# Minibinder variants against an archaeal RelE/StbE toxin

The target is an archaeal type II toxin-antitoxin system mRNA interferase toxin of the RelE/StbE family.

Target sequence: MKQNKPPLEPYFFEIKSDLEKKLIKLKKRDPLLFTRVKKKISEIIVNPTHYKPLKHGLKSIRRVHLDPYVLTFILHEDEQLVEFLDFDHHDKIYL

Starting binder sequence: MEFTLTEDPEEALKKVMEIIKEVSKKHNPEEPETIKFKLKDPKRFLENLKKYIRKRGISFFNEKGEIYIIRKYVEGDYLKVELD

Predicted complex (target, then binder):
Amino acid sequence: MKQNKPPLEPYFFEIKSDLEKKLIKLKKRDPLLFTRVKKKISEIIVNPTHYKPLKHGLKSIRRVHLDPYVLTFILHEDEQLVEFLDFDHHDKIYL
Amino acid sequence: MEFTLTEDPEEALKKVMEIIKEVSKKHNPEEPETIKFKLKDPKRFLENLKKYIRKRGISFFNEKGEIYIIRKYVEGDYLKVELD
Repeated sequence: MKQNKPPLEPYFFEIKSDLEKKLIKLKKRDPLLFTRVKKKISEIIVNPTHYKPLKHGLKSIRRVHLDPYVLTFILHEDEQLVEFLDFDHHDKIYL
Repeated sequence: MEFTLTEDPEEALKKVMEIIKEVSKKHNPEEPETIKFKLKDPKRFLENLKKYIRKRGISFFNEKGEIYIIRKYVEGDYLKVELD
């Protein structure tokens, strides 16, 4: 019998340095939005495959909305790792 | 909090990861913390640490399941890890 997954042990995650800089500034400027981002990260890493990747490109970038903003990440299944790339207004993040 | 690392790169990487995990378990995300690691070549060590994290898949949560943002950077002879 094979199992598709265990449960809900969260994936490991990294935050790219450019995003880290944005989040540090965000915490000062808008701490409530910063808290929303942290909460969304917590949700994503528990079940990152729930979020569909863009269908083209080699990176397989996935997008999650926190209107009017978007949080992007790449899922590395072989490492059980979520790599968060960017957080910005949806007008500034390209498909 | 401050630690001096051995020159053995593999032992130093394991030690850093053990310390970060121990601090992480009890970290309160409302109270930023800094861990300092003194070593000879912190810039090169940081690059190796990033590779190690990618290869092993490391997550940082406290024991309540709350996540925090981790910054890793070099300042002088130190590798600094900030938990926020």

Every structure and binding outcome here is a computed prediction, with no measurement behind it.

## The binder's central loops and neighbouring positions

Trial 1. What happens on changing the binder's lysine 50 to leucine and serine 59 to aspartate?

Result: The variant ranks lower than the start. Neither can be placed reliably on the target, so contacts cannot explain these helix 2 and loop edits.

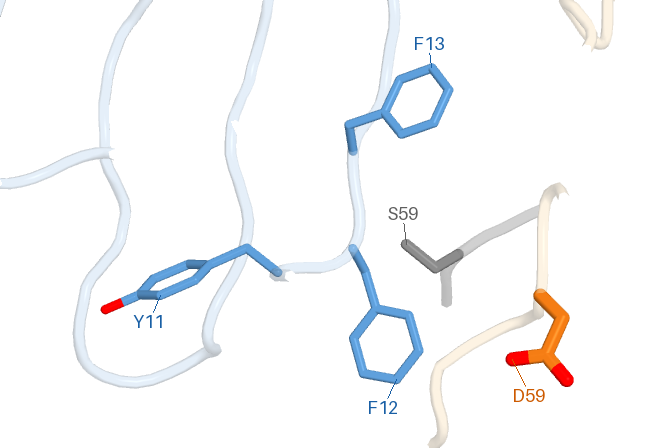
Serine 59 to aspartate near target Tyr11, Phe12 and Phe13, with the old side chain gray, the new orange and target residues blue. Only one of the repeated predictions is pictured each time, with dashes for its possible hydrogen bonds; some don't hold up in repeat predictions, and the text doesn't count them.

Trial 2. What about isoleucine 67 to proline, tyrosine 68 to valine and glutamate 75 to aspartate?

Result: The ranking hardly moves. These loop and strand 3 edits leave the binder's placement uncertain and are not kept.

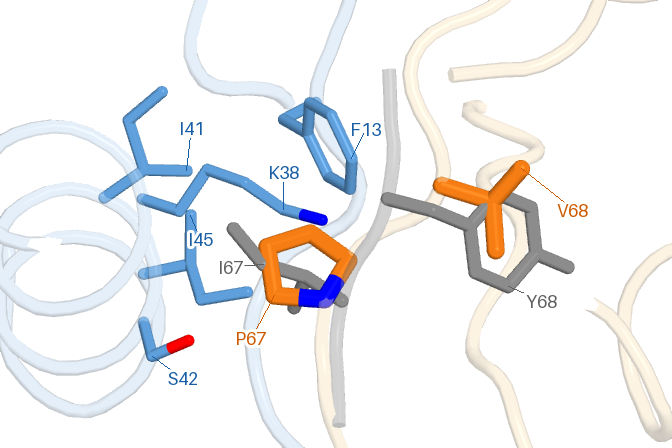
Isoleucine 67 to proline and tyrosine 68 to valine, near target Phe13, Lys38 and Ile41.

Trial 3. Do threonine 6 to serine and isoleucine 58 to leucine matter?

Result: Predicted binding is about the same. Both loop edits are conservative, and the start remains the best design so far.

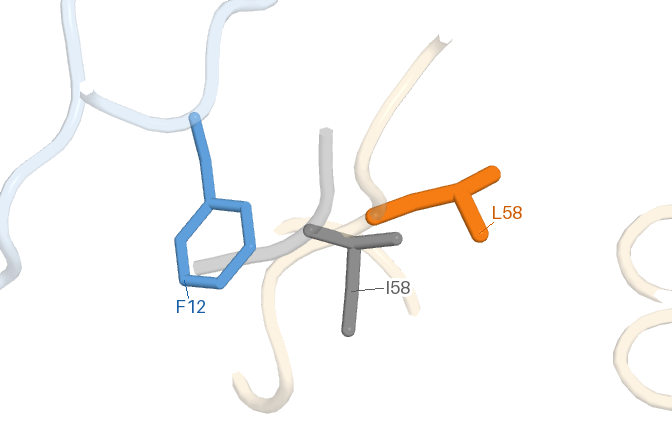
Isoleucine 58 to leucine, beside target Phe12.

Trial 4. How do serine 59 to leucine, phenylalanine 61 to tyrosine and arginine 71 to methionine fare?

Result: They underperform in silico. Two loop side chains grow and strand 3 loses a charge, with no dependable pose to interpret.

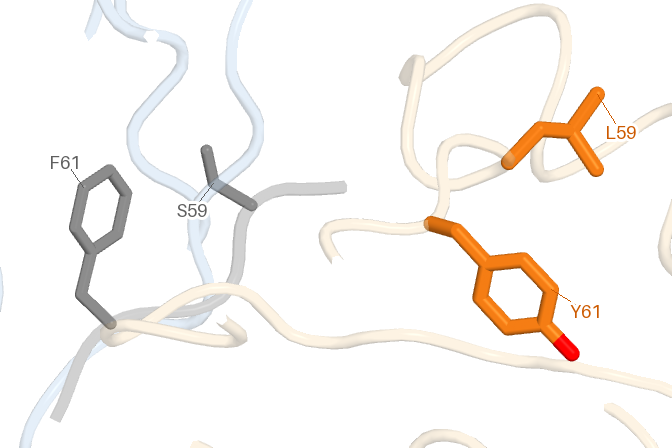
Serine 59 to leucine and phenylalanine 61 to tyrosine, with the old binder overlaid on the new pose.

Trial 5. What follows from arginine 54 to lysine, glycine 57 to serine and serine 59 to glutamine?

Result: Predicted binding is weaker. Helix 2 keeps its charge and the following loop gains polar bulk, but the contacts remain unknown.

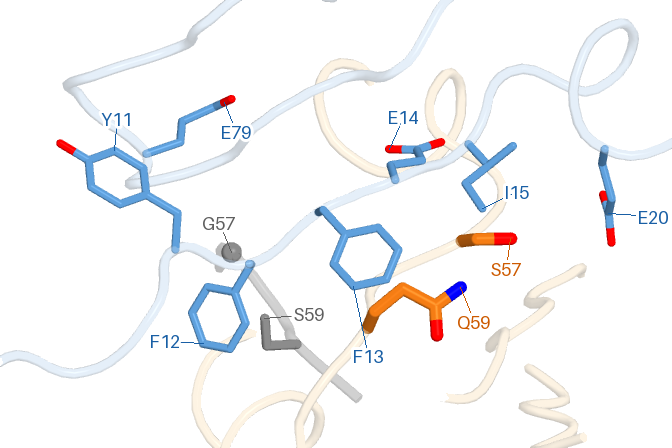
Serine 59 to glutamine and glycine 57 to serine, near target Phe12, Phe13 and Glu14.

Trial 6. What if arginine 54 to lysine accompanies tyrosine 68 to isoleucine and isoleucine 69 to arginine?

Result: This variant is less likely to bind, by the model. Strand 3 trades a hydrophobic residue for a charged one, though no reliable pose links that to the drop.

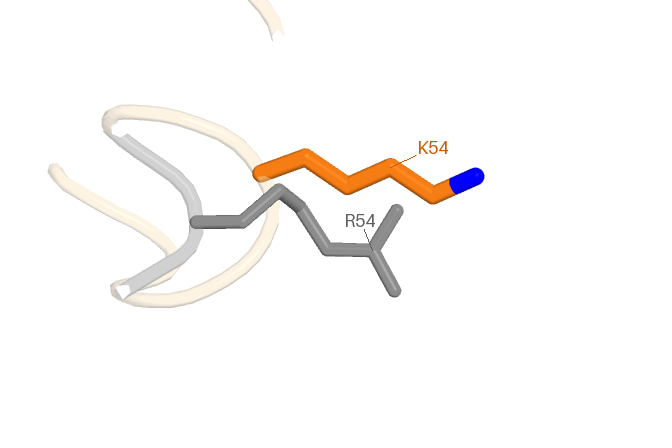
Arginine 54 to lysine, with the old binder overlaid on the new pose.

Trial 7. What do isoleucine 67 to aspartate and aspartate 84 to glutamate do?

Result: The design ranks lower. The loop gains an acid and the terminal side chain lengthens, while placement stays unresolved.

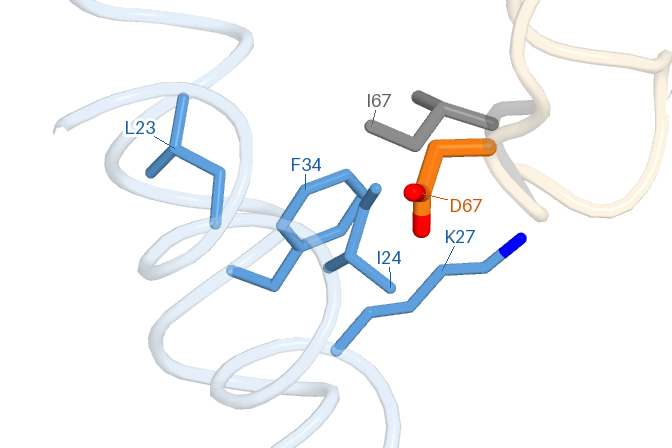
Isoleucine 67 to aspartate near target Leu23, Ile24 and Phe34, with the old binder overlaid on the new pose.

Trial 8. How about phenylalanine 61 to glutamate, isoleucine 67 to tyrosine and isoleucine 69 to threonine?

Result: Predicted binding weakens. All three positions become more polar, so lost hydrophobic surface is a possible cause, without a trustworthy pose to support it.

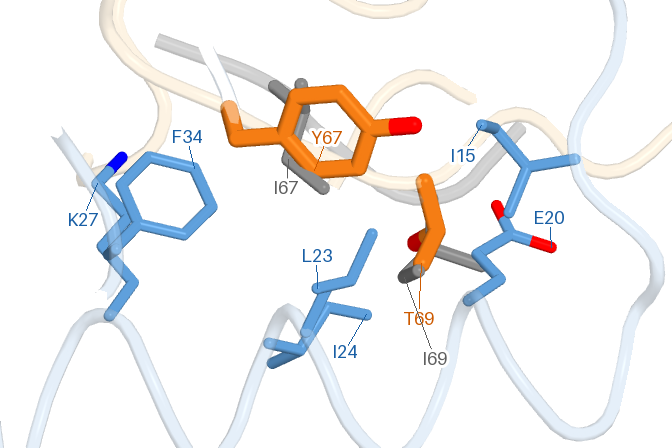
Isoleucine 67 to tyrosine and isoleucine 69 to threonine near target Ile15 and Phe34, with the old binder overlaid on the new pose.

Trial 9. What comes of isoleucine 53 to tyrosine and phenylalanine 61 to valine?

Result: The pair underperforms in silico. Helix 2 gains an aromatic ring and the loop loses one, with no clear contacts to explain the effect.

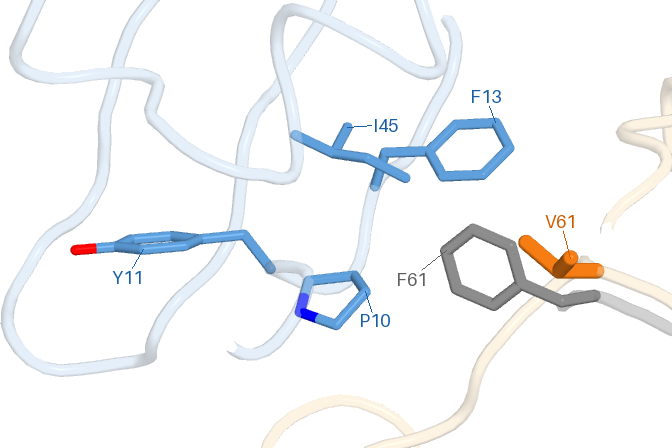
Phenylalanine 61 to valine, near target Pro10, Phe13 and Ile45.

Trial 10. What about isoleucine 53 to histidine, isoleucine 69 to serine and aspartate 84 to tryptophan?

Result: By the model, binding is less likely. Two hydrophobic residues turn polar and strand 4 gains bulk, but placement is still uncertain.

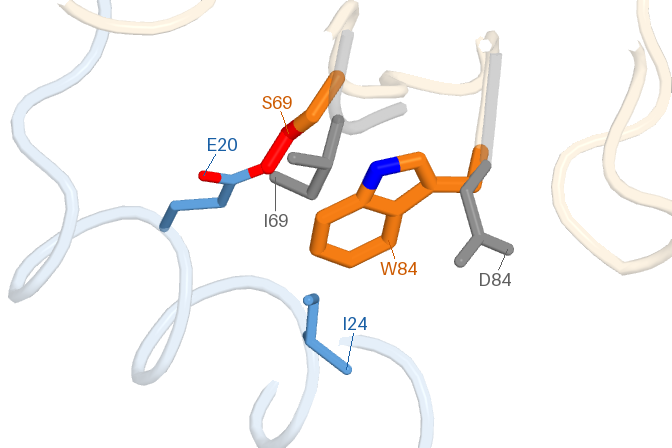
Isoleucine 69 to serine and aspartate 84 to tryptophan near target Glu20 and Ile24, with the old binder overlaid on the new pose.

Trial 11. And aspartate 84 to tryptophan with serine 59 to isoleucine and arginine 71 to isoleucine?

Result: This ranks lower than the start, still the best design so far. The added hydrophobic side chains do not settle the binder on the target.

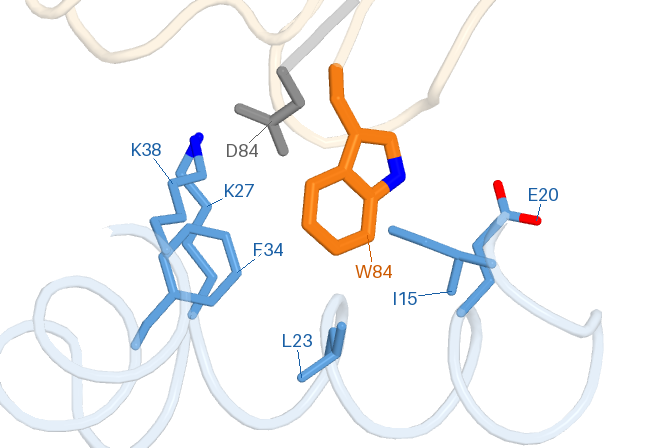
Aspartate 84 to tryptophan, near target Leu23, Lys27 and Phe34.

## The binder's loops around positions 32 and 67

Trial 12. What is the effect of proline 32 to isoleucine and tyrosine 68 to valine?

Result: Predicted binding is far stronger, and both edits carry forward. The binder now has a well-defined pose, yet Ile32 only grazes target Lys27, and Val68 only brushes target Phe13. These contacts hardly explain the gain; the edits may instead alter loop shape. Val68 brought no gain alongside other edits in trial 2, but neither edit is tested alone.

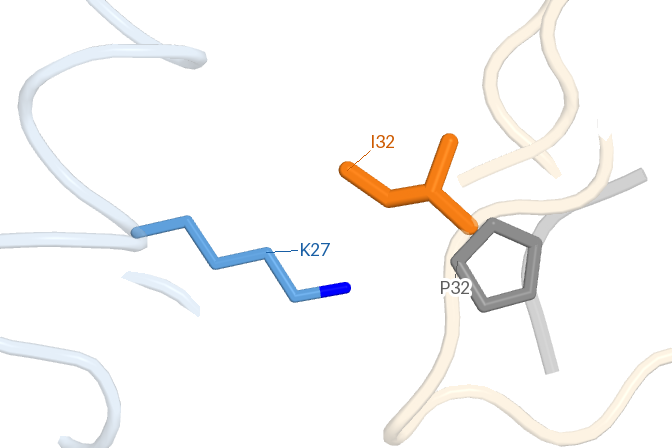
Proline 32 to isoleucine, beside target Lys27.

Trial 13. How do isoleucine 53 to methionine and isoleucine 67 to glycine fare?

Result: The variant ranks far lower. Binder Ile67 nestles against target Phe13, Lys38, Ile41 and Ser42, with a backbone hydrogen bond to Lys38. Glycine offers only a backbone bond to Ser42, and binder Pro29 and Glu31 lose their backbone bonds to target Lys27. Position 53 has little target contact either way, so losing the branched side chain at 67 is the likelier cause.

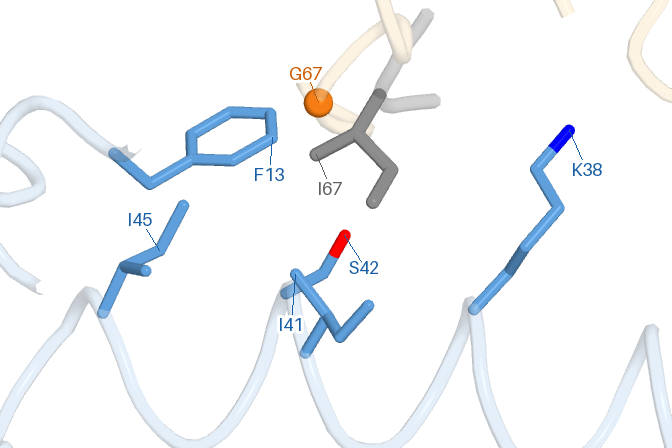
Isoleucine 67 to glycine, near target Phe13, Lys38, Ile41 and Ser42.

## The binder's second helix, adjoining loop and last strands

Trial 14. What do arginine 54 to lysine and serine 59 to glutamine do here?

Result: They underperform by a wide margin in silico. Binder Arg54 forms salt bridges with target Glu14 and Glu79 and rests on Leu81, whereas lysine scarcely reaches Glu14. Binder Gln59 still lies against target Phe12 and Phe13 but lacks serine's hydrogen bond to the Phe13 backbone. Binder Phe61 and Ile69 also lose packing. Either edit could be responsible.

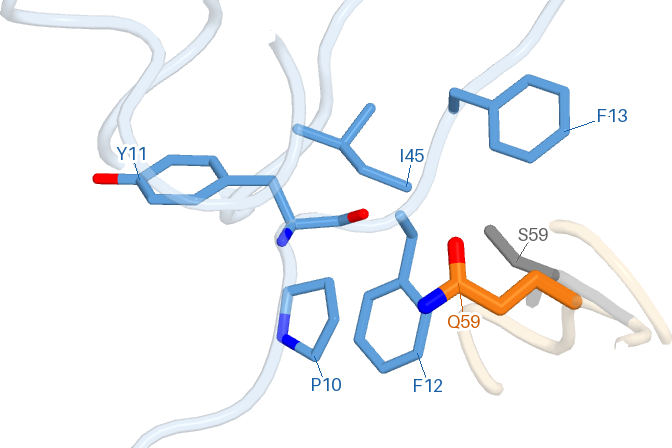
Serine 59 to glutamine, near target Phe12 and Phe13.

Trial 15. What about arginine 54 to histidine, glycine 57 to valine and aspartate 84 to methionine?

Result: This ranks higher and becomes the best design so far. Binder His54 replaces the salt bridges with a hydrogen bond to target Glu14, while Val57 meets target Phe12 and Leu81. Binder Met84 gives up a salt bridge to target Lys27 but adds contact with Leu23 and Ile24.

Elsewhere, binder Ile32 settles against target Ile24 and Lys28, and binder Lys50 hydrogen-bonds to target Ser17. The new, largely nonpolar contacts may outweigh packing lost at binder positions 61, 67 and 69.

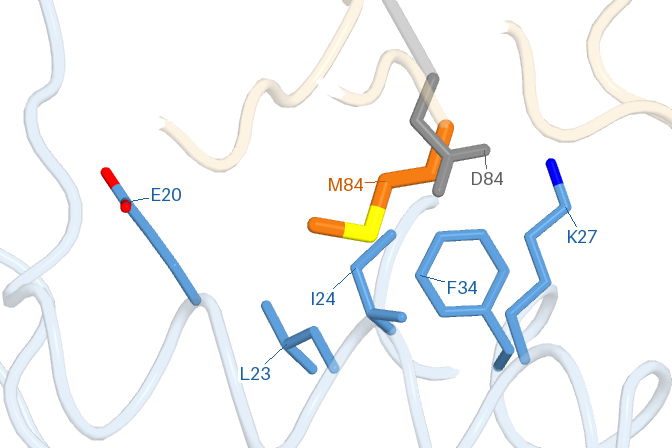
Aspartate 84 to methionine, near target Leu23, Ile24, Lys27 and Phe34.

Trial 16. What follows from valine 57 to glycine, serine 59 to methionine and methionine 84 to alanine?

Result: The variant is more likely to bind, by the model, and all three edits are kept. Binder Gly57 surrenders valine's packing, and Met59 lies against target Phe12 and Phe13 without serine's hydrogen bond. Binder Ala84 retains only the packing against target Lys27 and Phe34, while binder Ile69 leaves target Leu23 for Phe34 and Lys38. Flexible methionine may suit the aromatic rings, and alanine may give Ile69 room, but no edit is isolated.

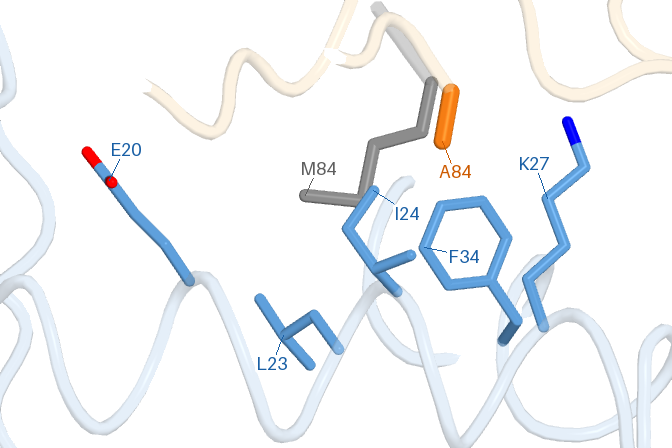
Methionine 84 to alanine, near target Lys27 and Phe34.

Trial 17. How do arginine 71 to glutamate and alanine 84 to tryptophan fare?

Result: Predicted binding is far weaker. Binder Arg71 lies along target Glu20, Lys21 and Ile24. Glutamate removes the like-charge pairing with Lys21 but reaches only Ile24. Binder Trp84 contacts target Ile24 and Lys27, leaving Phe34. The pose shifts, and binder Ile32 and Ile69 lose some packing. Tryptophan's bulk, repulsion from target Glu20, or both may be responsible.

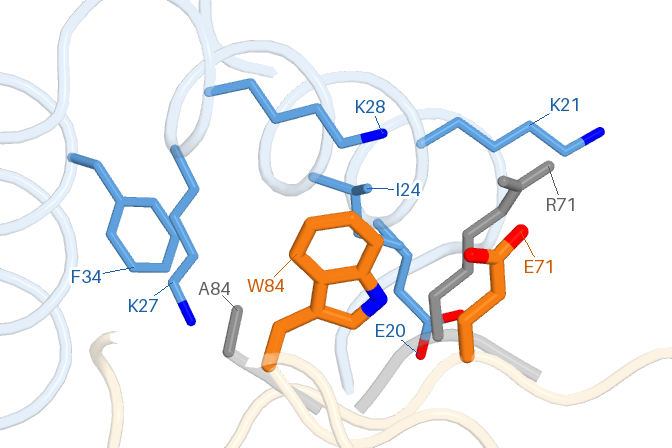
Alanine 84 to tryptophan and arginine 71 to glutamate, near target Glu20, Lys21, Ile24 and Lys27.

Trial 18. What happens with glutamate 30 to glutamine and histidine 54 to arginine?

Result: The ranking is essentially unchanged, and neither edit is kept. Binder loop position 30 only skims target Lys27 in either form. Binder Arg54 regains its salt bridges to target Glu14 and Glu79, which suggests that they offer little over histidine's hydrogen bond here.

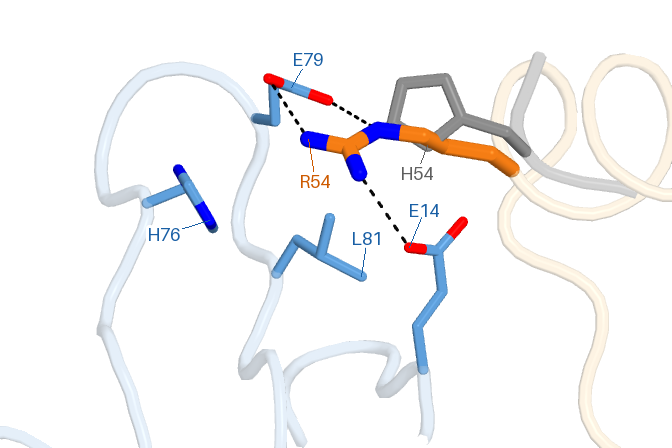
Histidine 54 to arginine, near target Glu14, Glu79 and Leu81.

Trial 19. What comes of histidine 54 to asparagine, isoleucine 67 to glycine and isoleucine 70 to arginine?

Result: The design ranks far lower and can no longer be placed reliably. Beforehand, binder His54 bonds to target Glu14, binder Ile67 sits against target Phe13, Lys38 and Ile41, and binder Ile70 just brushes target Glu20. Glycine 67 also features in the large drop of trial 13, making it a suspect, though the other edits may contribute.

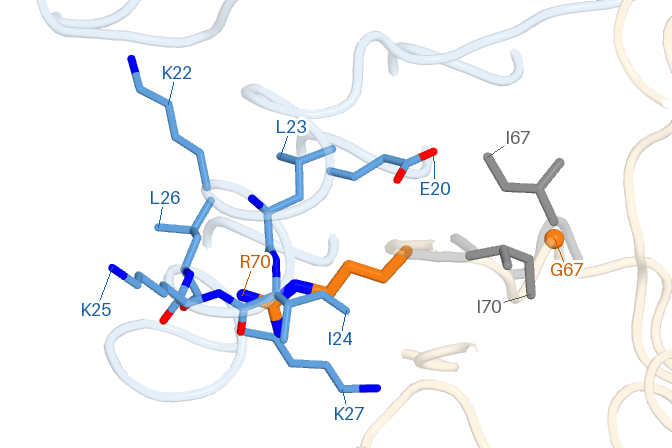
Isoleucine 67 to glycine and isoleucine 70 to arginine near target Glu20, Leu23 and Ile24, with the variant overlaid on the earlier pose.

## The whole interface

The best design overall comes from trial 16 and ranks far higher than the start. It carries Ile32, His54, Met59, Val68 and Ala84, and its interface is predicted with confidence.

Final sequence: MEFTLTEDPEEALKKVMEIIKEVSKKHNPEEIETIKFKLKDPKRFLENLKKYIHKRGIMFFNEKGEIVIIRKYVEGDYLKVELA

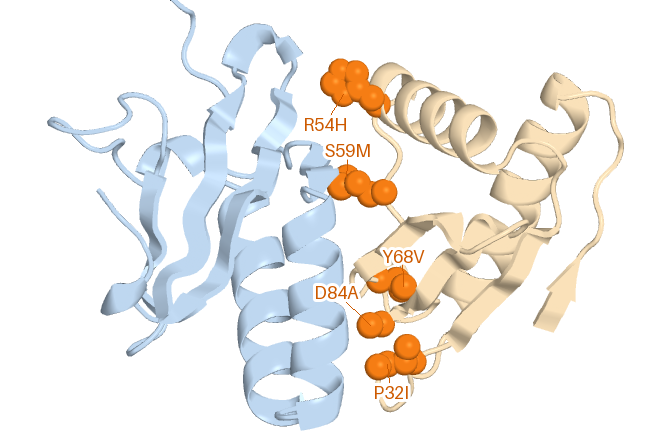
The final complex, with the target pale blue, the binder pale orange and side chains that differ from the start as orange spheres.

The predictions favor a hydrophobic centre: branched binder Ile67 and Ile69 against target Phe13, Ile15, Phe34, Lys38 and Ile41, with flexible binder Met59 over target Phe12 and Phe13. Binder Ile32 covers target Ile24, Lys27 and Lys28 and is favored together with Val68. At binder position 84, a small alanine suffices.

Around this centre they favor polar partners: histidine or arginine at 54 for target Glu14, and lysines at 50 and 72 for target Ser17 and Glu20. The long binder Arg71 lies beside target Glu20, and the backbone at binder positions 29 and 31 holds target Lys27.

The predictions disfavor glycine at 67, polar residues at 69, lysine at 54, tryptophan at 84, and the tested replacements of Phe61 and Arg71. Each of these binder edits came with others, so the cautions apply most firmly to the combinations tried.